# Editing a nanobody against a DinB-like protein

The target is a DinB-like domain-containing protein from Comamonadaceae.

Target sequence: MPDPQGGGGHHNARMTERATFGITALRYAGAHIVEAMMGLVDAAHARWDVLPAPTRVNEVVDHLVEGDTVITLFPDEDGGWAPGPEVKVDVLAEGVETLALAEESPGRRLHDLPRF

Starting nanobody, numbered sequentially along the chain: QVQLQESGGGLVQAGGSLRLSCAASGTTVSSNAMGWYRQAPGKQREWVAGIKRSGETDYADFVKGRFTISRDNAKNTVFLQMNSLKPEDTAVYYCNRWRQFGEEPDGPWGKGTQVTVSS

In silico complex, binder last:
Amino acid sequence: MPDPQGGGGHHNARMTERATFGITALRYAGAHIVEAMMGLVDAAHARWDVLPAPTRVNEVVDHLVEGDTVITLFPDEDGGWAPGPEVKVDVLAEGVETLALAEESPGRRLHDLPRF
Amino acid sequence: QVQLQESGGGLVQAGGSLRLSCAASGTTVSSNAMGWYRQAPGKQREWVAGIKRSGETDYADFVKGRFTISRDNAKNTVFLQMNSLKPEDTAVYYCNRWRQFGEEPDGPWGKGTQVTVSS
């Protein structure tokens, strides 16, 4: 690997902007979250830059570790989606990484997201 | 049949204000999330502002702090107060139902109301 990654390509204005993703649904295997329905959010227009698609939990975790923002989107009464709490990495026993919400409230907990 | 009639547009100098109105029939404004959209010549229609049934509002970044959406349920009407207008705001403005992070409605669309902002 000849790339001196600590060198000339470290920062530019484009690299300091963080992406925002949105999760609309979760898939479980038993009690464990295994995938999220995740898309790229265009926050400026309250719409998707990339429509939600199944995304493995480890990929969601990678985004969070790299500093991207991941929010939840819950079904609303109007047939759309309301932005919800941010997702964070949670660490279970023996170091297993999973997803949790930064804050929960009734009706807006992680397990309140639709399943797929 | 749902019908939407936009009004209140016109010619205004940059920095000026306009208030748009959207009178609805065949549907109840209070029973839907409602939004404003705009389309400039040669561009795709884009969302501008929305108001949910709860009254919660949201705005596209390019209008935040300048535009305010509201509604009068008794008049079955949605409004868009537009302040600090810029030439870039020149477009035909439309109202319709709105689903946050949802698909833009296929229709019906009104004729819209032209807003022209001169420098």

Every structure and binding outcome described here is a computational prediction, not a measurement.

## 1. Positions 99 and 100

The first mutant carries p.Arg99Asn and p.Gln100Arg in CDR3, and is predicted to bind far worse than the starting nanobody, which remains the working design. Originally, binder Arg99 hydrogen-bonds to the backbone of target Asp78 and rests on Gly79, while binder Gln100 pairs backbone to backbone with target Trp81. The mutant has no reliable binding pose, and neither edit can be blamed individually.

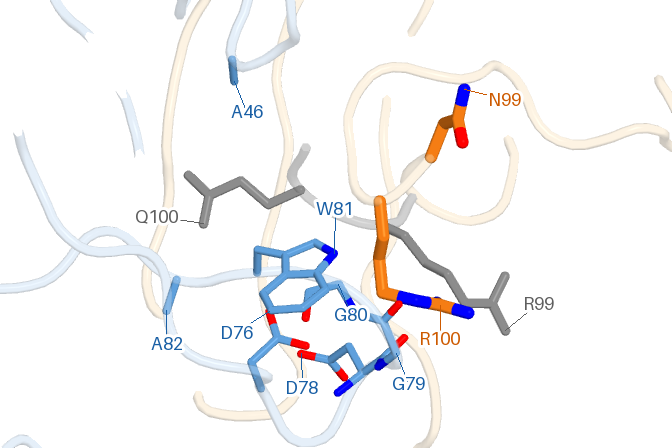
Edits p.Arg99Asn and p.Gln100Arg are overlaid on the earlier pose near target Asp78 and Trp81, with old side chains gray, new ones orange and target residues blue. In every panel, a dashed line is a polar contact in that particular model; only those that persist from model to model count as bonds in the text.

## 2. Positions 52 and 53

With p.Lys52Leu and p.Arg53Ala in CDR2, predicted affinity is much lower. In the working design, binder Lys52 forms a salt bridge with target Asp76. Binder Arg53 forms another with target Asp78 and hydrogen-bonds to the Glu77 backbone. No dependable pose emerges, perhaps because two nonpolar side chains leave this acidic stretch short of polar partners.

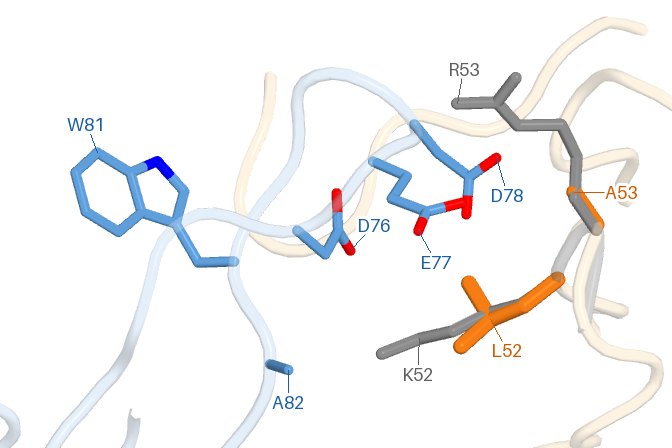
Edits p.Lys52Leu and p.Arg53Ala are overlaid on the earlier pose beside target Asp76, Glu77 and Asp78.

## 3. Positions 33 and 52

Combining p.Ala33Leu in CDR1 with p.Lys52Arg gives a mutant predicted to bind far worse. Binder Ala33 normally sits against target Asp78, where leucine may be too large. Arginine keeps the charge that binder Lys52 offers target Asp76, but changes its reach and shape. With the pose uncertain, either could be responsible.

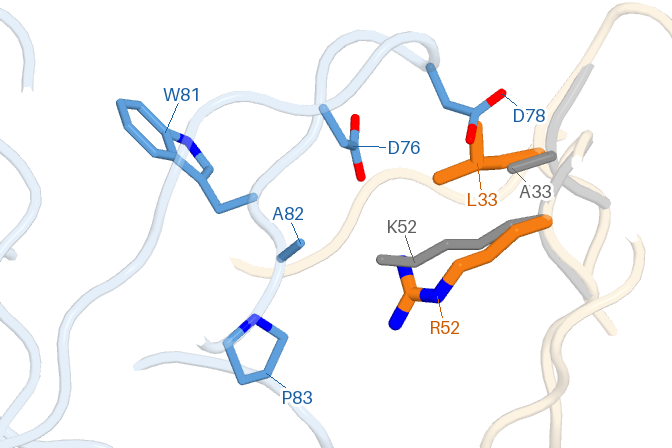
Edits p.Ala33Leu and p.Lys52Arg are overlaid on the earlier pose near target Asp76 and Asp78.

## 4. Positions 53 and 100

Predicted affinity is far lower for p.Arg53Tyr with p.Gln100Asp, and no convincing complex is found. Tyrosine puts a bulky ring where binder Arg53 meets target Glu77 and Asp78. Aspartate could in principle keep the backbone bond to target Trp81, but it adds negative charge facing an already acidic target.

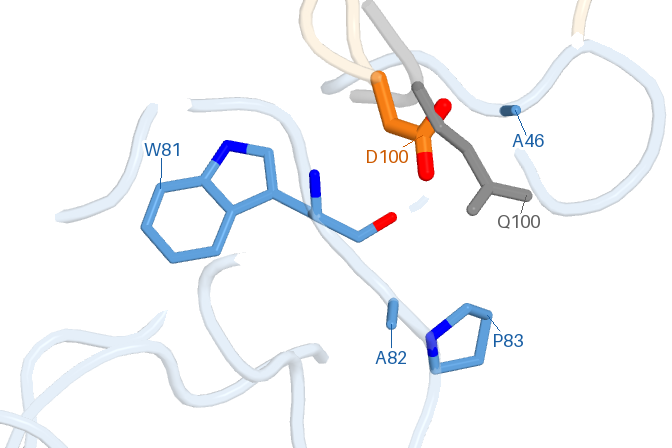
Edit p.Gln100Asp is shown with target Ala46, Trp81 and Pro83.

## 5. Position 99

On its own, p.Arg99Tyr is predicted to bind worse. The tyrosine lies against target Asp78 and Gly79 but lacks arginine's hydrogen bond to the Asp78 backbone. Elsewhere, binder Lys52 loses its salt bridge to target Asp76, and binder Trp47 loses contact with target His45. The ring apparently disturbs the fit well beyond its own site.

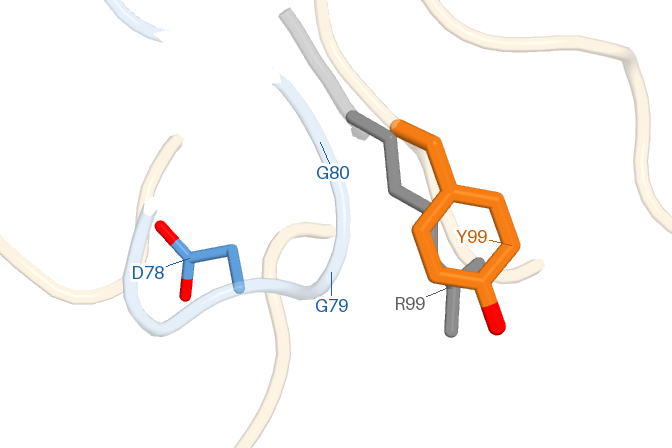
Edit p.Arg99Tyr is shown beside target Asp78, Gly79 and Gly80.

## 6. Positions 99 and 101

The mutant with p.Arg99Phe and p.Phe101Leu is predicted to bind much worse. Binder Phe101 has the broadest contacts in the working design, touching target Val41, Ala46, Arg47, Trp48, Leu73, Trp81 and Pro83, with backbone hydrogen bonds to Ala46 and Trp48. Leucine may underfill this largely hydrophobic pocket, although Arg99 is also gone and no trustworthy pose is available to inspect.

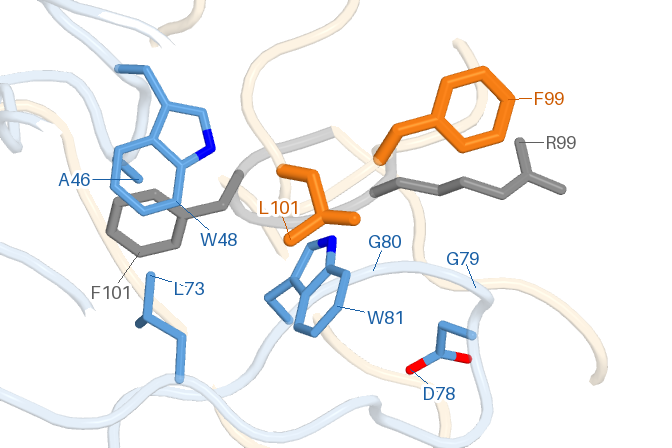
Edits p.Arg99Phe and p.Phe101Leu are overlaid on the earlier pose among target Trp48, Leu73, Asp78 and Trp81.

## 7. Positions 33 and 58

Pairing p.Ala33Tyr with p.Asp58Met in CDR2 makes predicted affinity much lower. Binder Asp58 only grazes target Ala46, whereas binder Ala33 lies directly against target Asp78. Crowding by tyrosine is therefore the more plausible cause, but the mutant cannot be placed reliably and the edits are not separated.

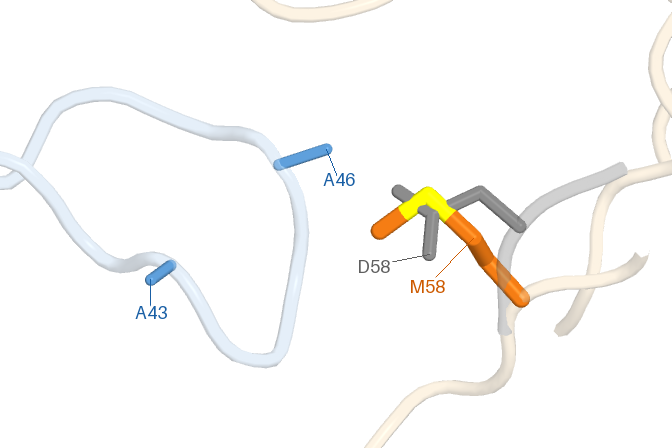
Edit p.Asp58Met is shown near target Ala43 and Ala46.

## 8. Positions 32 and 53

This mutant, p.Asn32Ala in CDR1 with p.Arg53Asn, is predicted to bind worse. Binder position 32 just brushes target Asp78 both before and after. Asn53 hardly reaches target Glu77 and Asp78, so arginine's bonds disappear with nothing to replace them, which probably explains the decline. Binder Trp47 also slips off target Ala46.

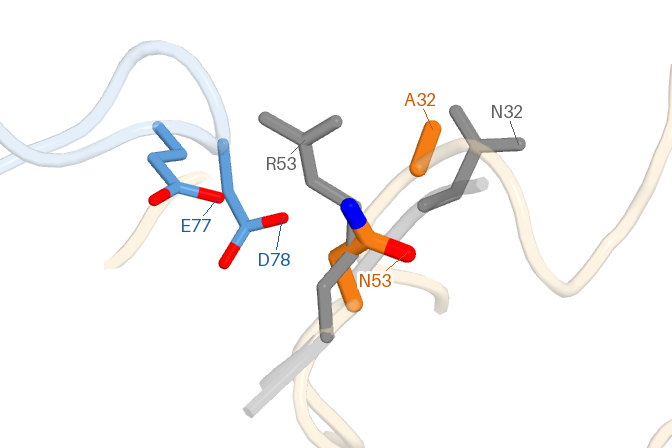
Edits p.Asn32Ala and p.Arg53Asn are shown with target Glu77 and Asp78.

## 9. Position 99

The single edit p.Arg99Gly leaves predicted affinity far lower, so the starting nanobody is still the working design. No credible pose is found. Glycine removes the side chain lying along target Asp78 and Gly79 and may also loosen CDR3. Together with the tyrosine mutant, this suggests that arginine's long, positively charged side chain suits this spot.

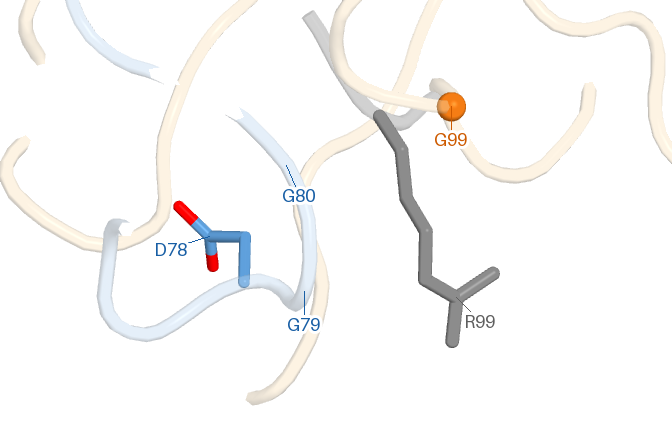
Edit p.Arg99Gly is overlaid on the earlier pose beside target Asp78, Gly79 and Gly80.

## 10. Positions 100 and 101

With p.Gln100Met and p.Phe101Tyr, the nanobody is predicted to bind better, and both edits enter the working design. Met100 keeps the backbone pairing with target Trp81 and adds nonpolar contact with Ala46 and Pro83. Tyr101 retains all of phenylalanine's contacts, with no new bond evident for its hydroxyl. Binder Arg53 also gains a hydrogen bond from its backbone to target Asp78. Fuller packing may help, but the credit cannot be divided.

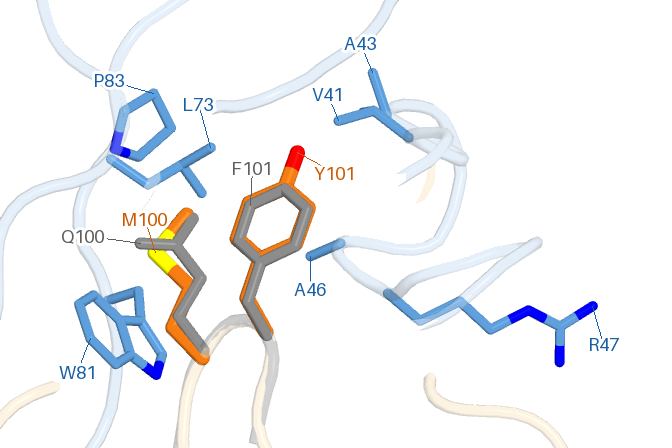
Edits p.Gln100Met and p.Phe101Tyr are shown among target Val41, Ala46, Leu73, Trp81 and Pro83.

## 11. Positions 52 and 100

Against this new working design, p.Lys52Tyr with p.Met100Val is predicted to bind far worse. Tyrosine cannot reproduce the salt bridge to target Asp76, and short, branched valine may not reach target Ala46 and Pro83 as methionine does. Both explanations are tentative because the pose is unresolved.

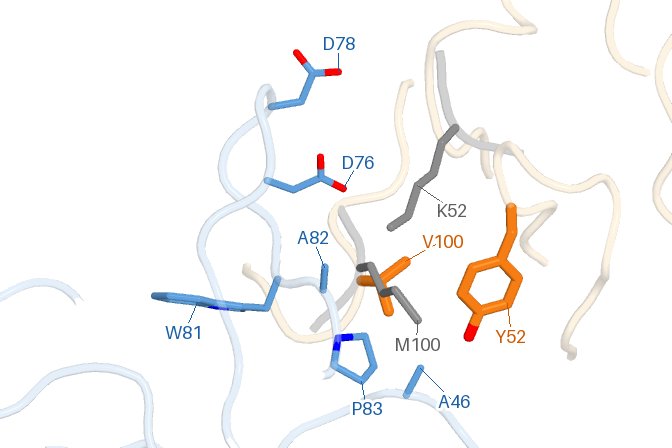
Edits p.Lys52Tyr and p.Met100Val are shown near target Ala46, Asp76, Trp81 and Pro83.

## 12. Position 53

Predicted affinity is higher with p.Arg53Ser, which is carried forward. Serine gives up the salt bridge to target Asp78 and the bond to the Glu77 backbone. Instead, it hydrogen-bonds to Asp78 through both side chain and backbone, and the backbone of binder Ala33 gains a bond to the same residue. Positive charge is thus dispensable here. A small hydroxyl seems to let Asp78 settle against the binder, a fit that asparagine did not achieve in its mutant.

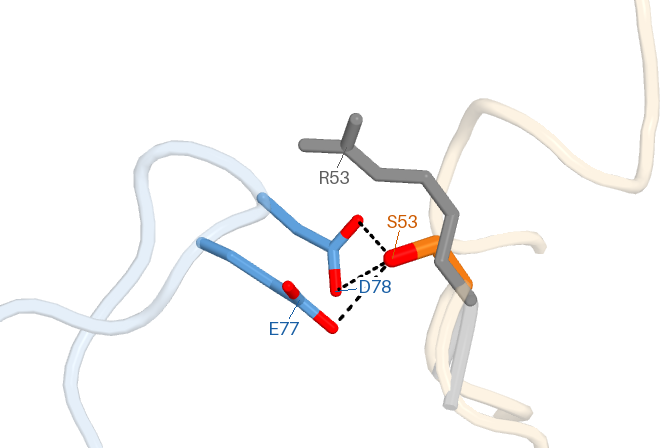
Edit p.Arg53Ser is shown beside target Glu77 and Asp78.

## 13. Position 32

Introducing p.Asn32Ile leaves predicted affinity about the same, and the working design keeps Asn32. Either side chain makes only glancing contact with target Asp78. Exchanging a polar group for a hydrophobic one probably matters little this far toward the rim.

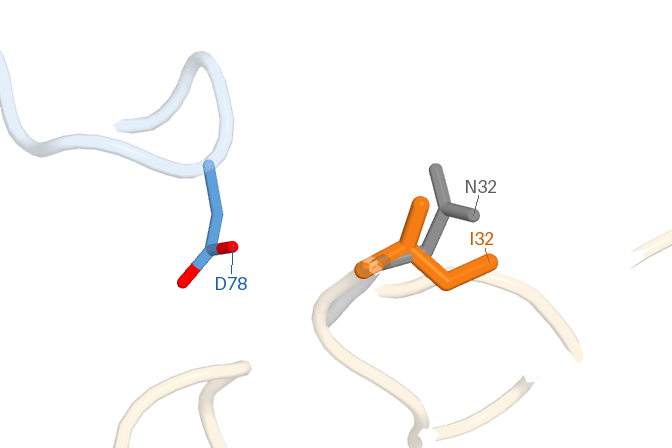
Edit p.Asn32Ile is shown near target Asp78.

## 14. Positions 33 and 99

The combination of p.Ala33Thr and p.Arg99Tyr is predicted to bind much worse, and yields no dependable pose. Binder Ala33 now both touches and hydrogen-bonds to target Asp78, so even threonine may crowd it. Replacing binder Arg99, here lying on target Gly79, with tyrosine was already unfavorable alone, so threonine's share is unclear.

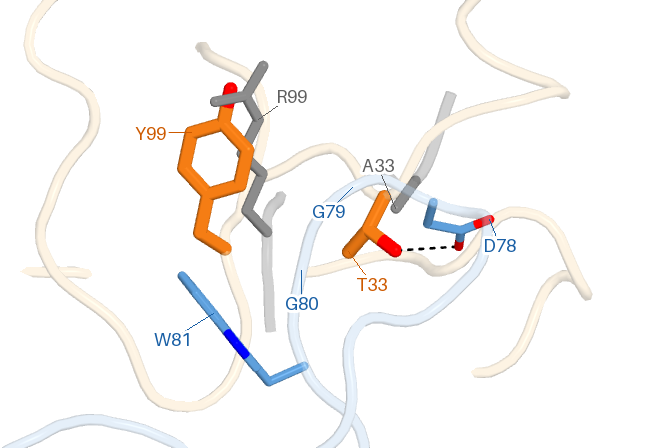
Edits p.Ala33Thr and p.Arg99Tyr are shown with target Asp78, Gly79 and Trp81.

## 15. Positions 58 and 100

Together, p.Asp58Val and p.Met100Gln give higher predicted affinity, and this mutant becomes the working design. Val58 makes no lasting target contact, where aspartate had skimmed Ala46. The restored Gln100 keeps the backbone pairing and leans on target Trp81 instead of Ala46 and Pro83, so methionine's packing is not required.

Binder Lys52 now touches target Glu77, and binder Ser54 hydrogen-bonds to it, although binder Glu56 brings a like charge close by. Removing a negative charge may suit this acidic target, but neither edit is tested alone.

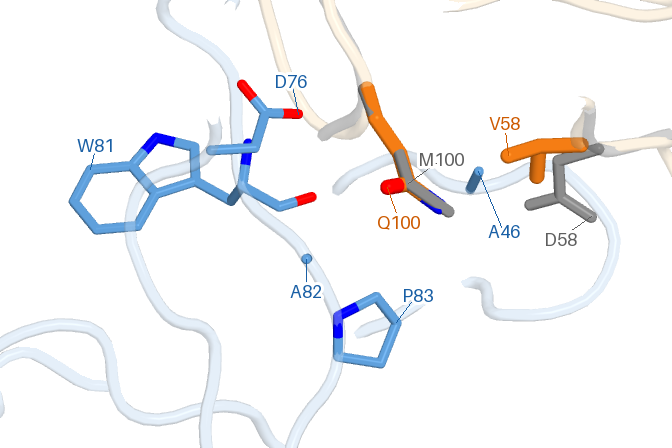
Edits p.Asp58Val and p.Met100Gln are shown near target Ala46, Asp76, Trp81 and Pro83.

## 16. Positions 52 and 54

For p.Lys52Pro with p.Ser54Asn, predicted affinity is far lower, and the working design stands. Neither new residue holds a steady target contact, so the salt bridge to Asp76 and the hydrogen bond to Glu77 vanish. Proline may also distort CDR2.

Binder Trp47 leaves target Ala46, and binder Asp61 loses its backbone bond with target Ala44. Binder Trp98 and Gln100 now touch target Ala46, binder Arg99 bonds to the target Asp78 backbone, and binder Glu56 moves clear of target Glu77, but these changes apparently fail to compensate.

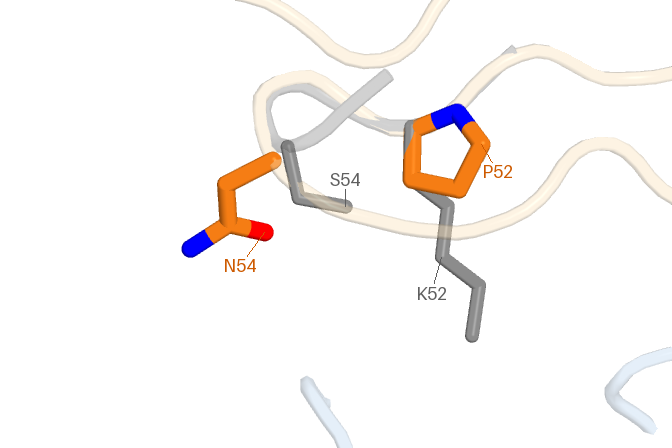
Edits p.Lys52Pro and p.Ser54Asn are shown with the old binder overlaid on the new pose, with no target residue near enough to draw.

## What this target wants from a binder

The best design is mutant 15, which differs from the start by p.Arg53Ser, p.Asp58Val and p.Phe101Tyr. It is predicted to bind far better than the starting nanobody, and its interface is modelled with confidence.

Final sequence: QVQLQESGGGLVQAGGSLRLSCAASGTTVSSNAMGWYRQAPGKQREWVAGIKSSGETVYADFVKGRFTISRDNAKNTVFLQMNSLKPEDTAVYYCNRWRQYGEEPDGPWGKGTQVTVSS

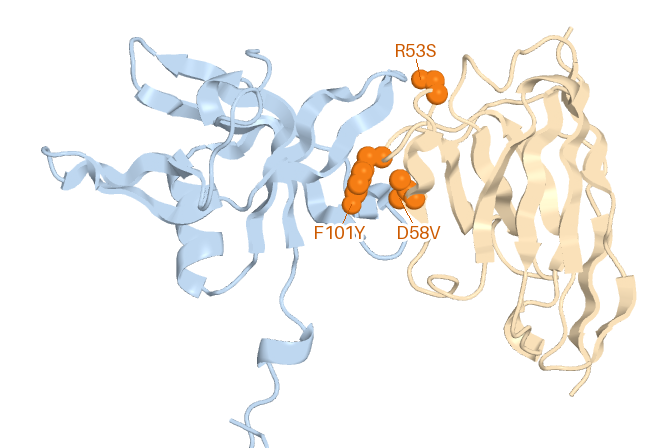
The final complex is shown with the target pale blue, the binder pale orange and side chains that differ from the start as orange spheres.

The predictions favor an aromatic ring at binder position 101, filling the pocket around target Trp48, Leu73 and Trp81. Beside it, glutamine or methionine at 100 maintains the backbone pairing with Trp81. Framework residues Trp47, Asp61 and Phe62 support the interface along target Ala44 to Ala46.

At the target's acidic Asp76 to Asp78 stretch, they favor precisely placed polar partners: binder Lys52 for Asp76, Ser54 for Glu77 and Ser53 for Asp78, with a small Ala33 and a long Arg99 alongside. Peripheral positions 32 and 58 can accommodate hydrophobic side chains.

The predictions argue against replacing binder Arg99 or Lys52, enlarging Ala33, or giving up the ring at 101. Only the warning about Arg99 rests on single edits, while the others are inferred from paired ones.